Client: A histidine on one of the target's helices catches my eye. The target is an ABM domain-containing protein, and my binder is a nanobody.

Target: MSVMVIACYRPKPGKDAELLALMKTHLPTLRAEGLVGEGPALCGRAGDGTFVEVFAWKSQEAIDAAHENPAVQEMWGAYAEVCDYVTIGDLAEAKQMFSPFTPVDLS

Starting nanobody: EVQLVESGGGLVQPGRSLTLSCAASGFTFSDLYMGWYRQAPGKQRELVAAIYDGSTTYADSVKGRFTISRDNAKNSIYLQMNSLRPEDTALYYCAASESRYGPMRYWGQGTQVTVSS

A model of the two together, with the target as the first chain:
């Protein structure tokens, strides 16, 4: 069963461009490893500068495999150098019934 | 804020055992995805073992030799490492996240394990 997630990446000071570059490779890397489907992620930006990415894992098994996958672990390691992971609930927009984010083009 | 503190590393001879401990604070423990990762010099960090809601996962290289366990009363996880080999030499990190649906969010500073004659 597919699992849809909302991933929130708060860039470290001065790392916006590096984070965005990594985000452009995120789904392509996961797709190359067979962990997600073909659809694009939806991406937006919160008022505090946090990037929000909505995508779907193929299955719970795909999530588990990601934790053992060297390419995915390398990619997530690069994220950790340029951002902090936060929750959707940490964003001020999450208090609005229709949470508003500025679109970000990852293509 | 979640904090993870590892201990139990050291220098041991091949074939011996060590137990690593990771004390966790700043969260509701019962729902936390936790694990041990290791990084040898010049290599990528790799998953060693993980535990979530009673389920465990192990890297192939450690199956049958290492055991992860959790003690919720002490807010701790452990890695029992038996039959240690020189190839197990690495900096061992405790890692945790509120979610298994993405990368580990919280990392300890690591404890060194050295397996040498």
């Amino acid at each position: 069963m597919s699992v849809m997630v909302i991933a929130c990446y708060r860039p470290k000071p001065g790392k916006d461009a590096e984070l965005l570059a990594l985000m452009k490779t995120h789904l392509p890397t996961l797709r190359a490893e067979g962990l997600v489907g073909e659809g694009p992620a939806l991406c937006g930006r919160a008022g505090d500068g946090t990037f929000v990415e909505v995508f779907a894992w193929k299955s719970q098994e795909a999530i588990d495999a990601a934790h053992e996958n060297p390419a995915v672990q390398e990619m997530w390691g690069a994220y950790a150098e340029v951002c902090d992971y936060v929750t959707i609930g940490d964003l001020a927009e999450a208090k609005q019934m229709f949470s508003p984010f500025t679109p970000v083009d990852l293509s | 804020e979640v904090q993870l503190v590892e201990s139990g590393g050291g220098l041991v001879q091949p074939g011996r055992s060590l137990t690593l401990s990771c004390a966790a604070s700043g969260f509701t423990f019962s729902d936390l995805y936790m694990g041990w990762y290791r990084q040898a010099p010049g290599k990528q960090r790799e998953l060693v073992a993980a535990i979530y809601d009673g389920s465990t996962t192990y890297a192939d290289s450690v199956k049958g030799r290492f055991t992860i366990s959790r003690d919720n009363a002490k807010n701790s996880i452990y890695l029992q490492m038996n039959s240690l080999r020189p190839e197990d030499t690495a900096l061992y990190y405790c890692a945790a996240s509120e979610s298994r649906y993405g990368p580990m969010r919280y990392w300890g500073q690591g404890t060194q394990v050295t397996v040498s004659s």

Consultant: That is H67, numbering each chain sequentially rather than by an antibody scheme. Nothing here comes from an assay; all structures and binding effects are predictions.

The nanobody's Y33 and L47 rest against that histidine. In its CDR3 loop, R100 forms a salt bridge with target D64, Y101 lies against target V3, V5 and I63, and P103 meets target W76 and Y85. Its R105 reaches target Y85 and D90.

Client: Would you expect P103Y with R105Y to loosen the nanobody's hold?

Consultant: Yes, the predicted hold is far looser. The replacements remove the proline touching target W76 and Y85 and the arginine paired with target D90. Two tyrosines may crowd this aromatic patch, but the mutant has no reliable placement to confirm that.

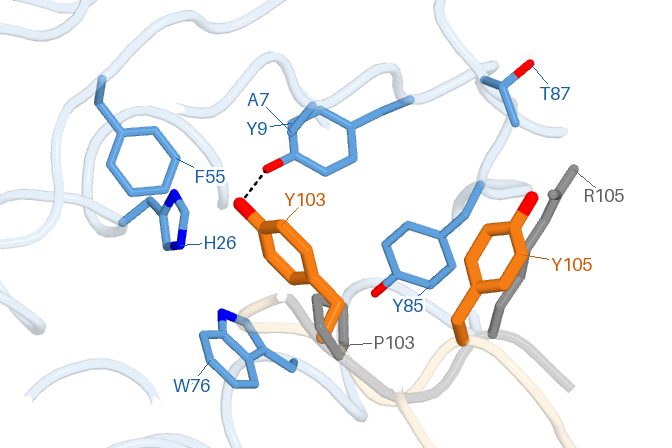
P103Y and R105Y near target W76 and Y85, with old side chains gray, new ones orange and target residues blue. Each close-up shows one of several predicted models, with close polar atoms joined by dashes; the text counts only contacts that most of the models share.

Client: Would it bind better or worse after Y101G and R105G?

Consultant: Far worse, by prediction, with no dependable docking. Glycine has no side chain to cover target V3, V5 and I63 or to reach Y85 and D90. It may also make CDR3 too flexible.

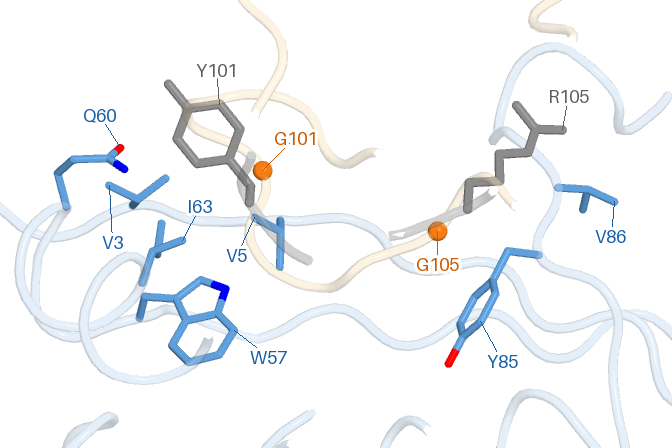
Y101G and R105G near target V3, V5, I63 and Y85.

Client: Could T28D weaken the interaction?

Consultant: Unlikely; it is expected to stay similar. This CDR1 position makes no lasting target contact as either residue, although binder R105 stops resting on target Y85. The starting nanobody remains the best design so far.

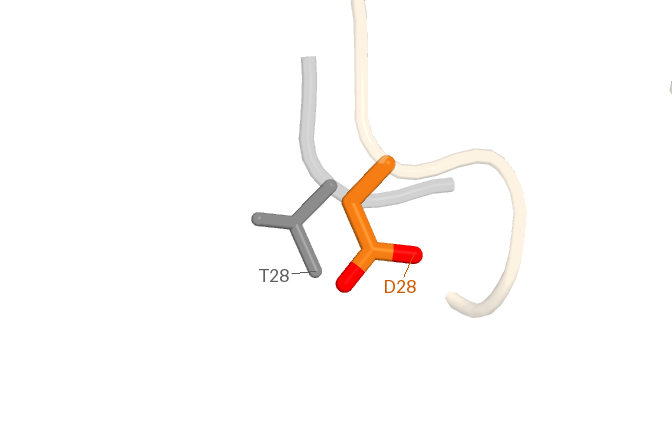
T28D, with no target residue near enough to draw.

Client: Is R100L with Y101A something I'd regret ordering?

Consultant: Probably; predicted binding gets worse, and the placement is uncertain. Leucine cannot pair with target D64, and alanine offers little to the hydrophobic patch the tyrosine covers. Either loss could be responsible.

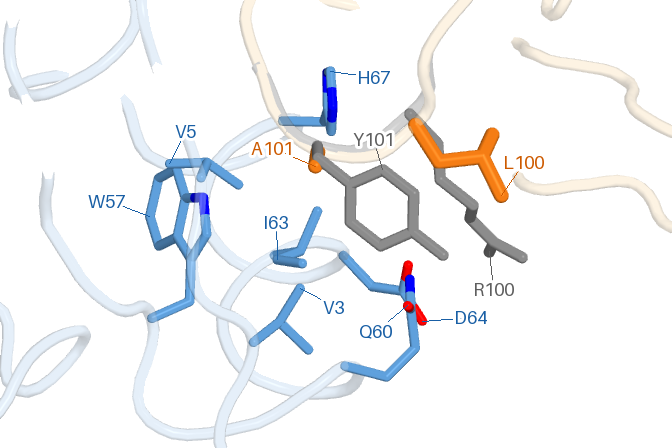
R100L and Y101A near target V3, V5, I63 and D64.

Client: Would the R100I and M104G mutant hurt the grip?

Consultant: Yes, modelled binding is much weaker, with no convincing complex. Isoleucine gives up the charge facing target D64. Binder M104 only grazes target Y85, so any harm from glycine might come through the loop's shape.

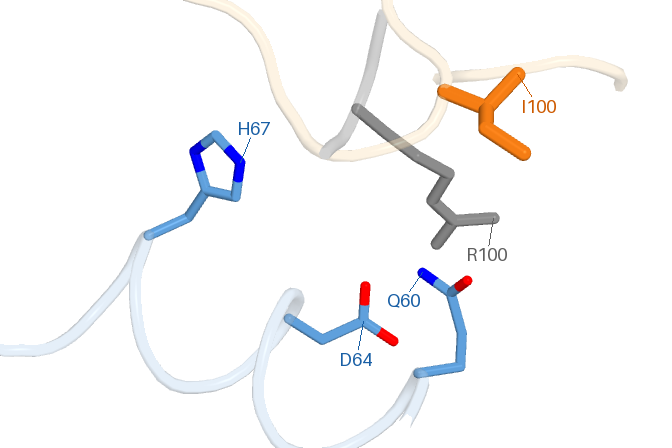
R100I laid onto the earlier design's pose, near target Q60, D64 and H67.

Client: Would you expect R105V to loosen the hold?

Consultant: No, it is predicted to tighten it. Valine still lies against target Y85, while the hydrogen bond to that residue's backbone and the salt bridge to D90 disappear. Binder R100 also loses its backbone bond to target H67. I infer that compact nonpolar packing suits this spot better than a long, charged chain. R105V is carried forward.

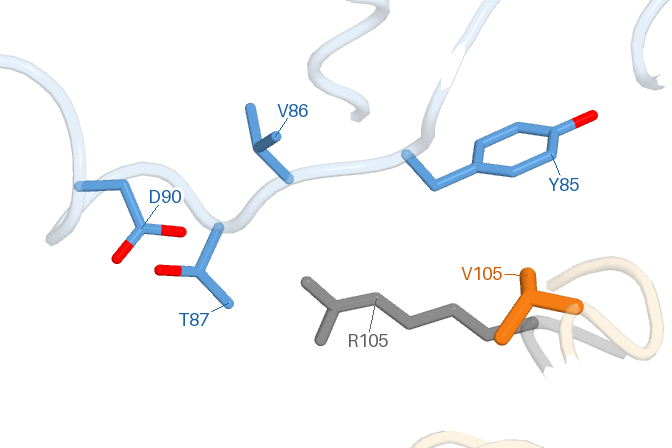
R105V near target Y85 and D90.

Client: From there, is binding better or worse after Y33Q and V105E?

Consultant: Far worse in the prediction, which settles on no clear arrangement. Glutamine removes the CDR1 ring resting on target H67, and glutamate brings charge where valine meets target Y85. Both plausibly cost packing.

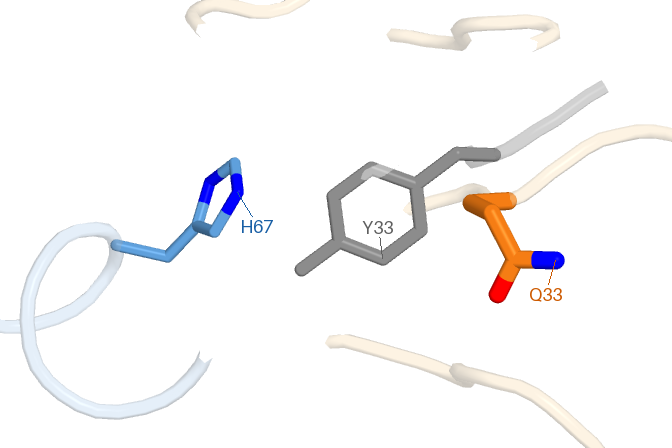
Y33Q near target H67.

Client: Could R100K with M104V weaken the interaction?

Consultant: Yes, it is expected to. Position 100 gains hydrogen bonds to target Q60 and H67 but loses its packing on Q60 and salt bridge with D64. Position 104 only brushes target H67 either way. Lysine's shorter reach may matter, though the two replacements cannot be separated.

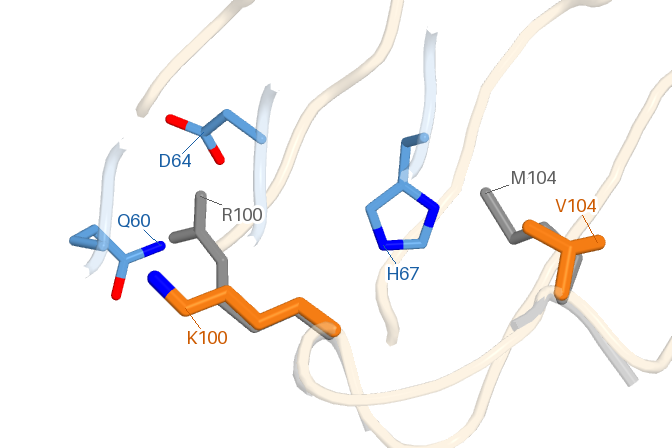
R100K and M104V near target Q60, D64 and H67.

Client: Would I regret ordering G54T with Y101W?

Consultant: No, predicted binding improves, and both replacements stay. Tryptophan keeps the tyrosine's contacts with target V3, V5 and I63 and the backbone hydrogen bond to W57, while extending to Q60. Binder R100 gains a hydrogen bond to target Q60 too. Position 54, in CDR2, makes no consistent contact before or after, so the broader ring is the likelier cause, though unproven.

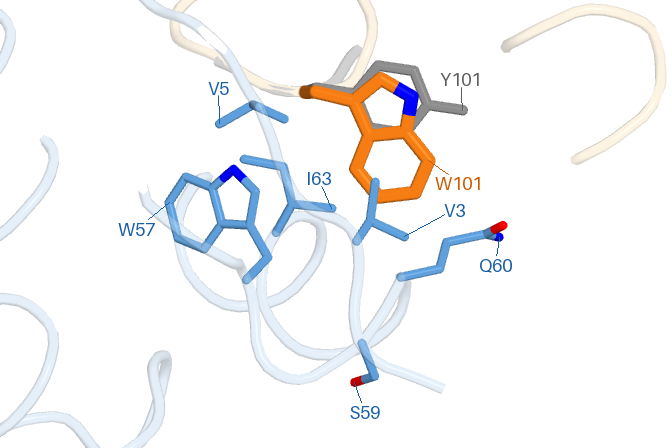
Y101W near target V3, V5, W57, Q60 and I63.

Client: Would combining Y33N, Y58M, G102Q and V105Y hurt the grip?

Consultant: Yes, computed binding falls sharply, leaving no trustworthy pose. Binder Y58 has no regular partner, but Y33 and V105 pack against target H67 and Y85. Binder G102 hydrogen-bonds to that histidine through its backbone and may lack room for a side chain.

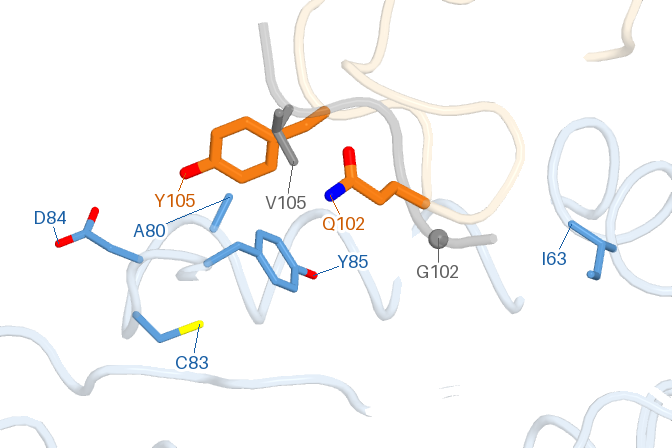
G102Q and V105Y near target I63 and Y85.

Client: Would you expect Y33H alone to loosen the hold?

Consultant: Yes, the modelled hold loosens greatly. The new histidine still touches target H67 and even adds a hydrogen bond to D64. In the binder's framework, however, Y37 trades its bond to target H67 for one to Q73, and Q44 leaves target P70. The smaller ring may seat the nanobody differently, but the contacts don't readily explain so large a drop.

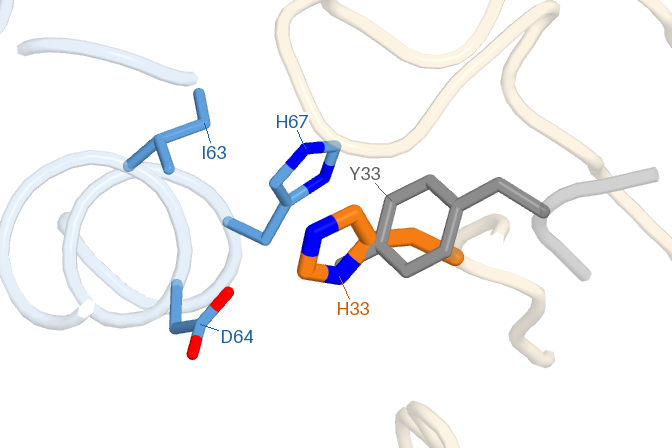
Y33H near target I63, D64 and H67.

Client: Would it bind better or worse after T28D, Y52R, T57P and Y58K?

Consultant: Better, by prediction. Two CDR2 tyrosines without steady partners become charged contacts: R52 forms a salt bridge with target D64 and leans on Q60, while K58 pairs with target E68. Binder D28 and P57 make no lasting contact, and Y33 gains contacts with target Q60, I63 and D64. Positive charge facing this acidic helix probably helps, although no replacement is isolated. All four join the best design so far.

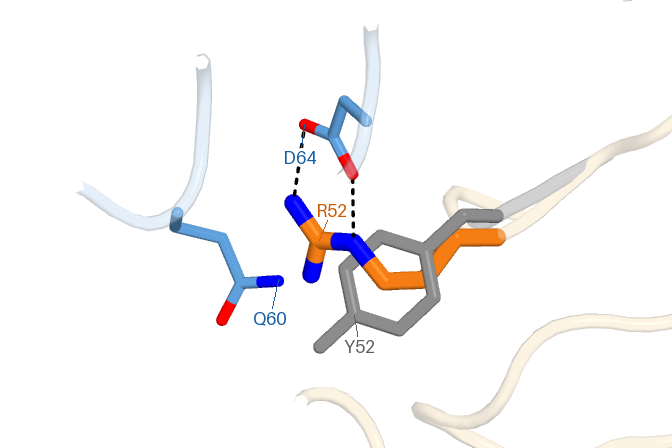
Y52R near target Q60 and D64, with the old binder laid onto the new pose.

Client: Could Y33L, A50R, W101Y and P103D together weaken the interaction?

Consultant: Yes, severely, according to a prediction that cannot place the mutant confidently. Leucine cannot make the tyrosine's side-chain hydrogen bonds, the ring at 101 shrinks, and aspartate brings charge toward target W76 and Y85. Arginine adds bulk where alanine just skims target H67 and E68. Any of these could contribute.

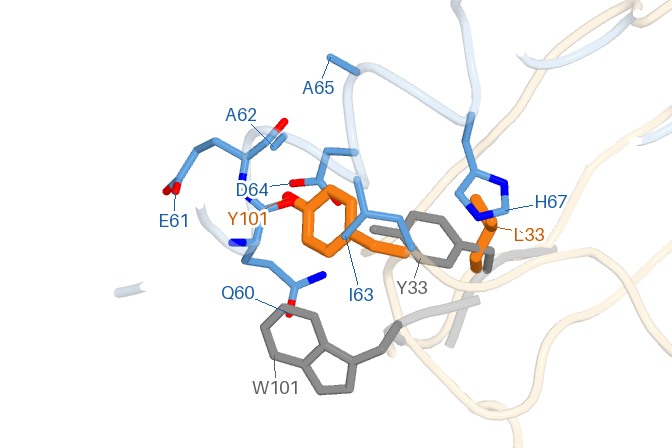
W101Y and Y33L laid onto the earlier design's pose, near target Q60, I63, D64 and H67.

Client: Is S30D, D31N, W101Y and V105A a combination I'd regret?

Consultant: Probably; expected binding is much worse. Tyrosine loses the tryptophan's packing against target W57, S59 and Q60, and alanine falls short of target Y85. Binder Y33 also sheds contacts. Positions 30 and 31 in CDR1 have no stable partners either way, so I suspect the smaller CDR3 side chains.

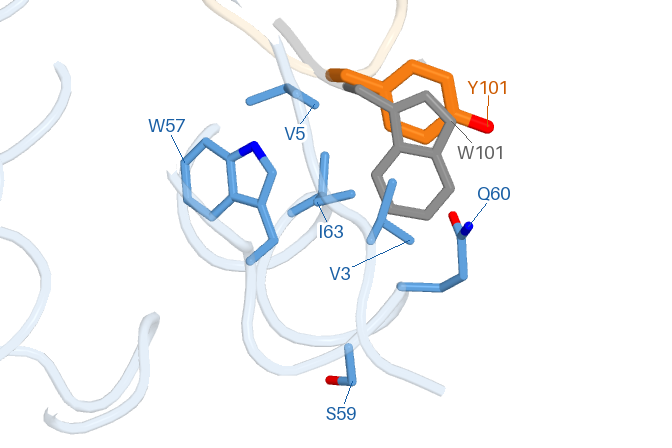
W101Y near target V3, V5, W57, S59, Q60 and I63.

Client: Would M104T hurt the grip?

Consultant: Yes, it is predicted to weaken binding greatly. In the best design so far, methionine lies against target H67, which threonine scarcely reaches. Binder Y33 loses target Q60 and I63, and binder R100 loses its backbone bond to Q60. The long side chain seems to help seat its neighbours.

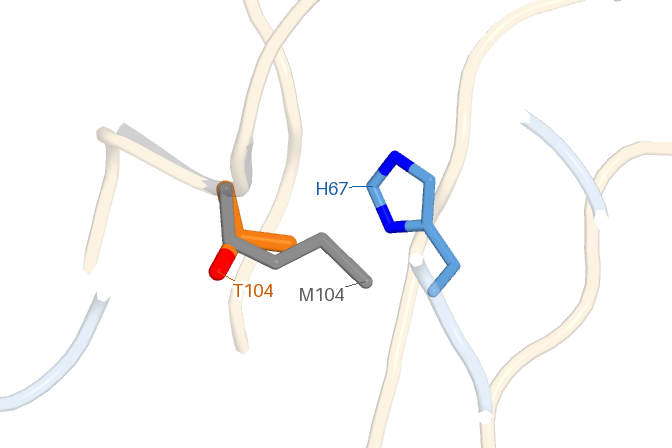
M104T near target H67.

Client: Would you expect R100N with W101M to loosen the hold?

Consultant: Yes, the computed hold loosens. Asparagine retains only the backbone bond to target Q60. Methionine covers target V3, V5 and I63 but no longer presses against W57, S59 or Q60, suggesting that breadth matters alongside hydrophobicity.

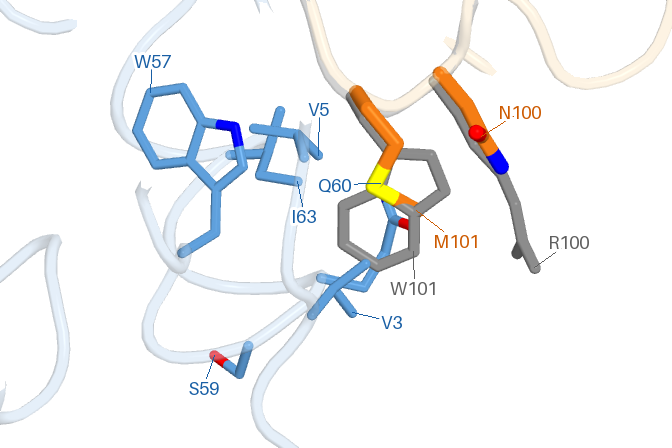
R100N and W101M near target V3, V5, W57, S59 and Q60.

Client: Is binding better or worse after V105L?

Consultant: Far worse, as modelled. Leucine touches target Y85 just as valine does, yet binder Y33 loses contacts with target Q60, I63 and the D64 backbone. The extra length may shift the nanobody, but the local contact doesn't explain the result.

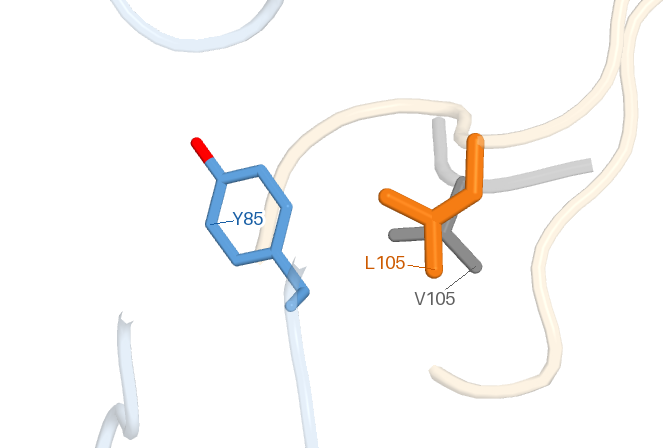
V105L near target Y85.

Client: Which design comes out best overall?

Consultant: The one carrying T28D, Y52R, G54T, T57P, Y58K, Y101W and R105V. It is predicted to bind far better than the start, with a confidently modelled interface.

Final nanobody: EVQLVESGGGLVQPGRSLTLSCAASGFDFSDLYMGWYRQAPGKQRELVAAIRDTSTPKADSVKGRFTISRDNAKNSIYLQMNSLRPEDTALYYCAASESRWGPMVYWGQGTQVTVSS

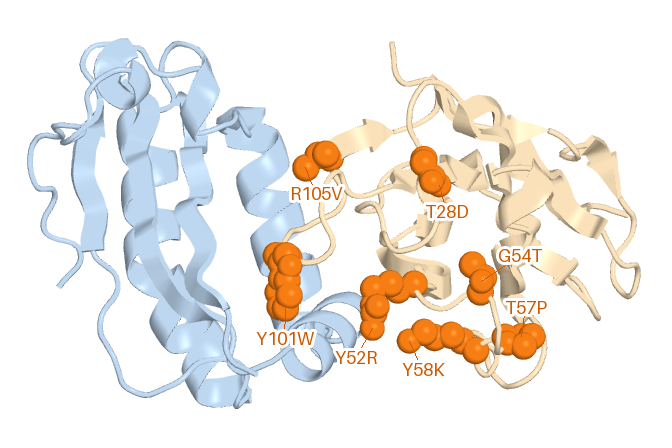
The final complex, with the target pale blue, the binder pale orange and side chains that differ from the start as orange spheres.

Client: So what does this target want from a binder?

Consultant: The predictions favor a closely fitted, largely nonpolar CDR3. That means a broad tryptophan at 101 spanning target V3, V5, W57 and I63, proline at 103 against target W76 and Y85, and compact valine at 105 beside that same tyrosine. Around target H67, they favor binder Y33, G102 and M104. Along the helix, they favor long, positive side chains: binder R100 at target Q60, R52 at D64 and K58 at E68.

The evidence is cleanest at binder positions 33, 104 and 105, where single replacements argue against histidine, threonine and leucine respectively; the rest comes from combined changes. Those suggest avoiding a smaller side chain at 101, the loss of arginine at 100, and bulky or acidic residues facing target W76 and Y85.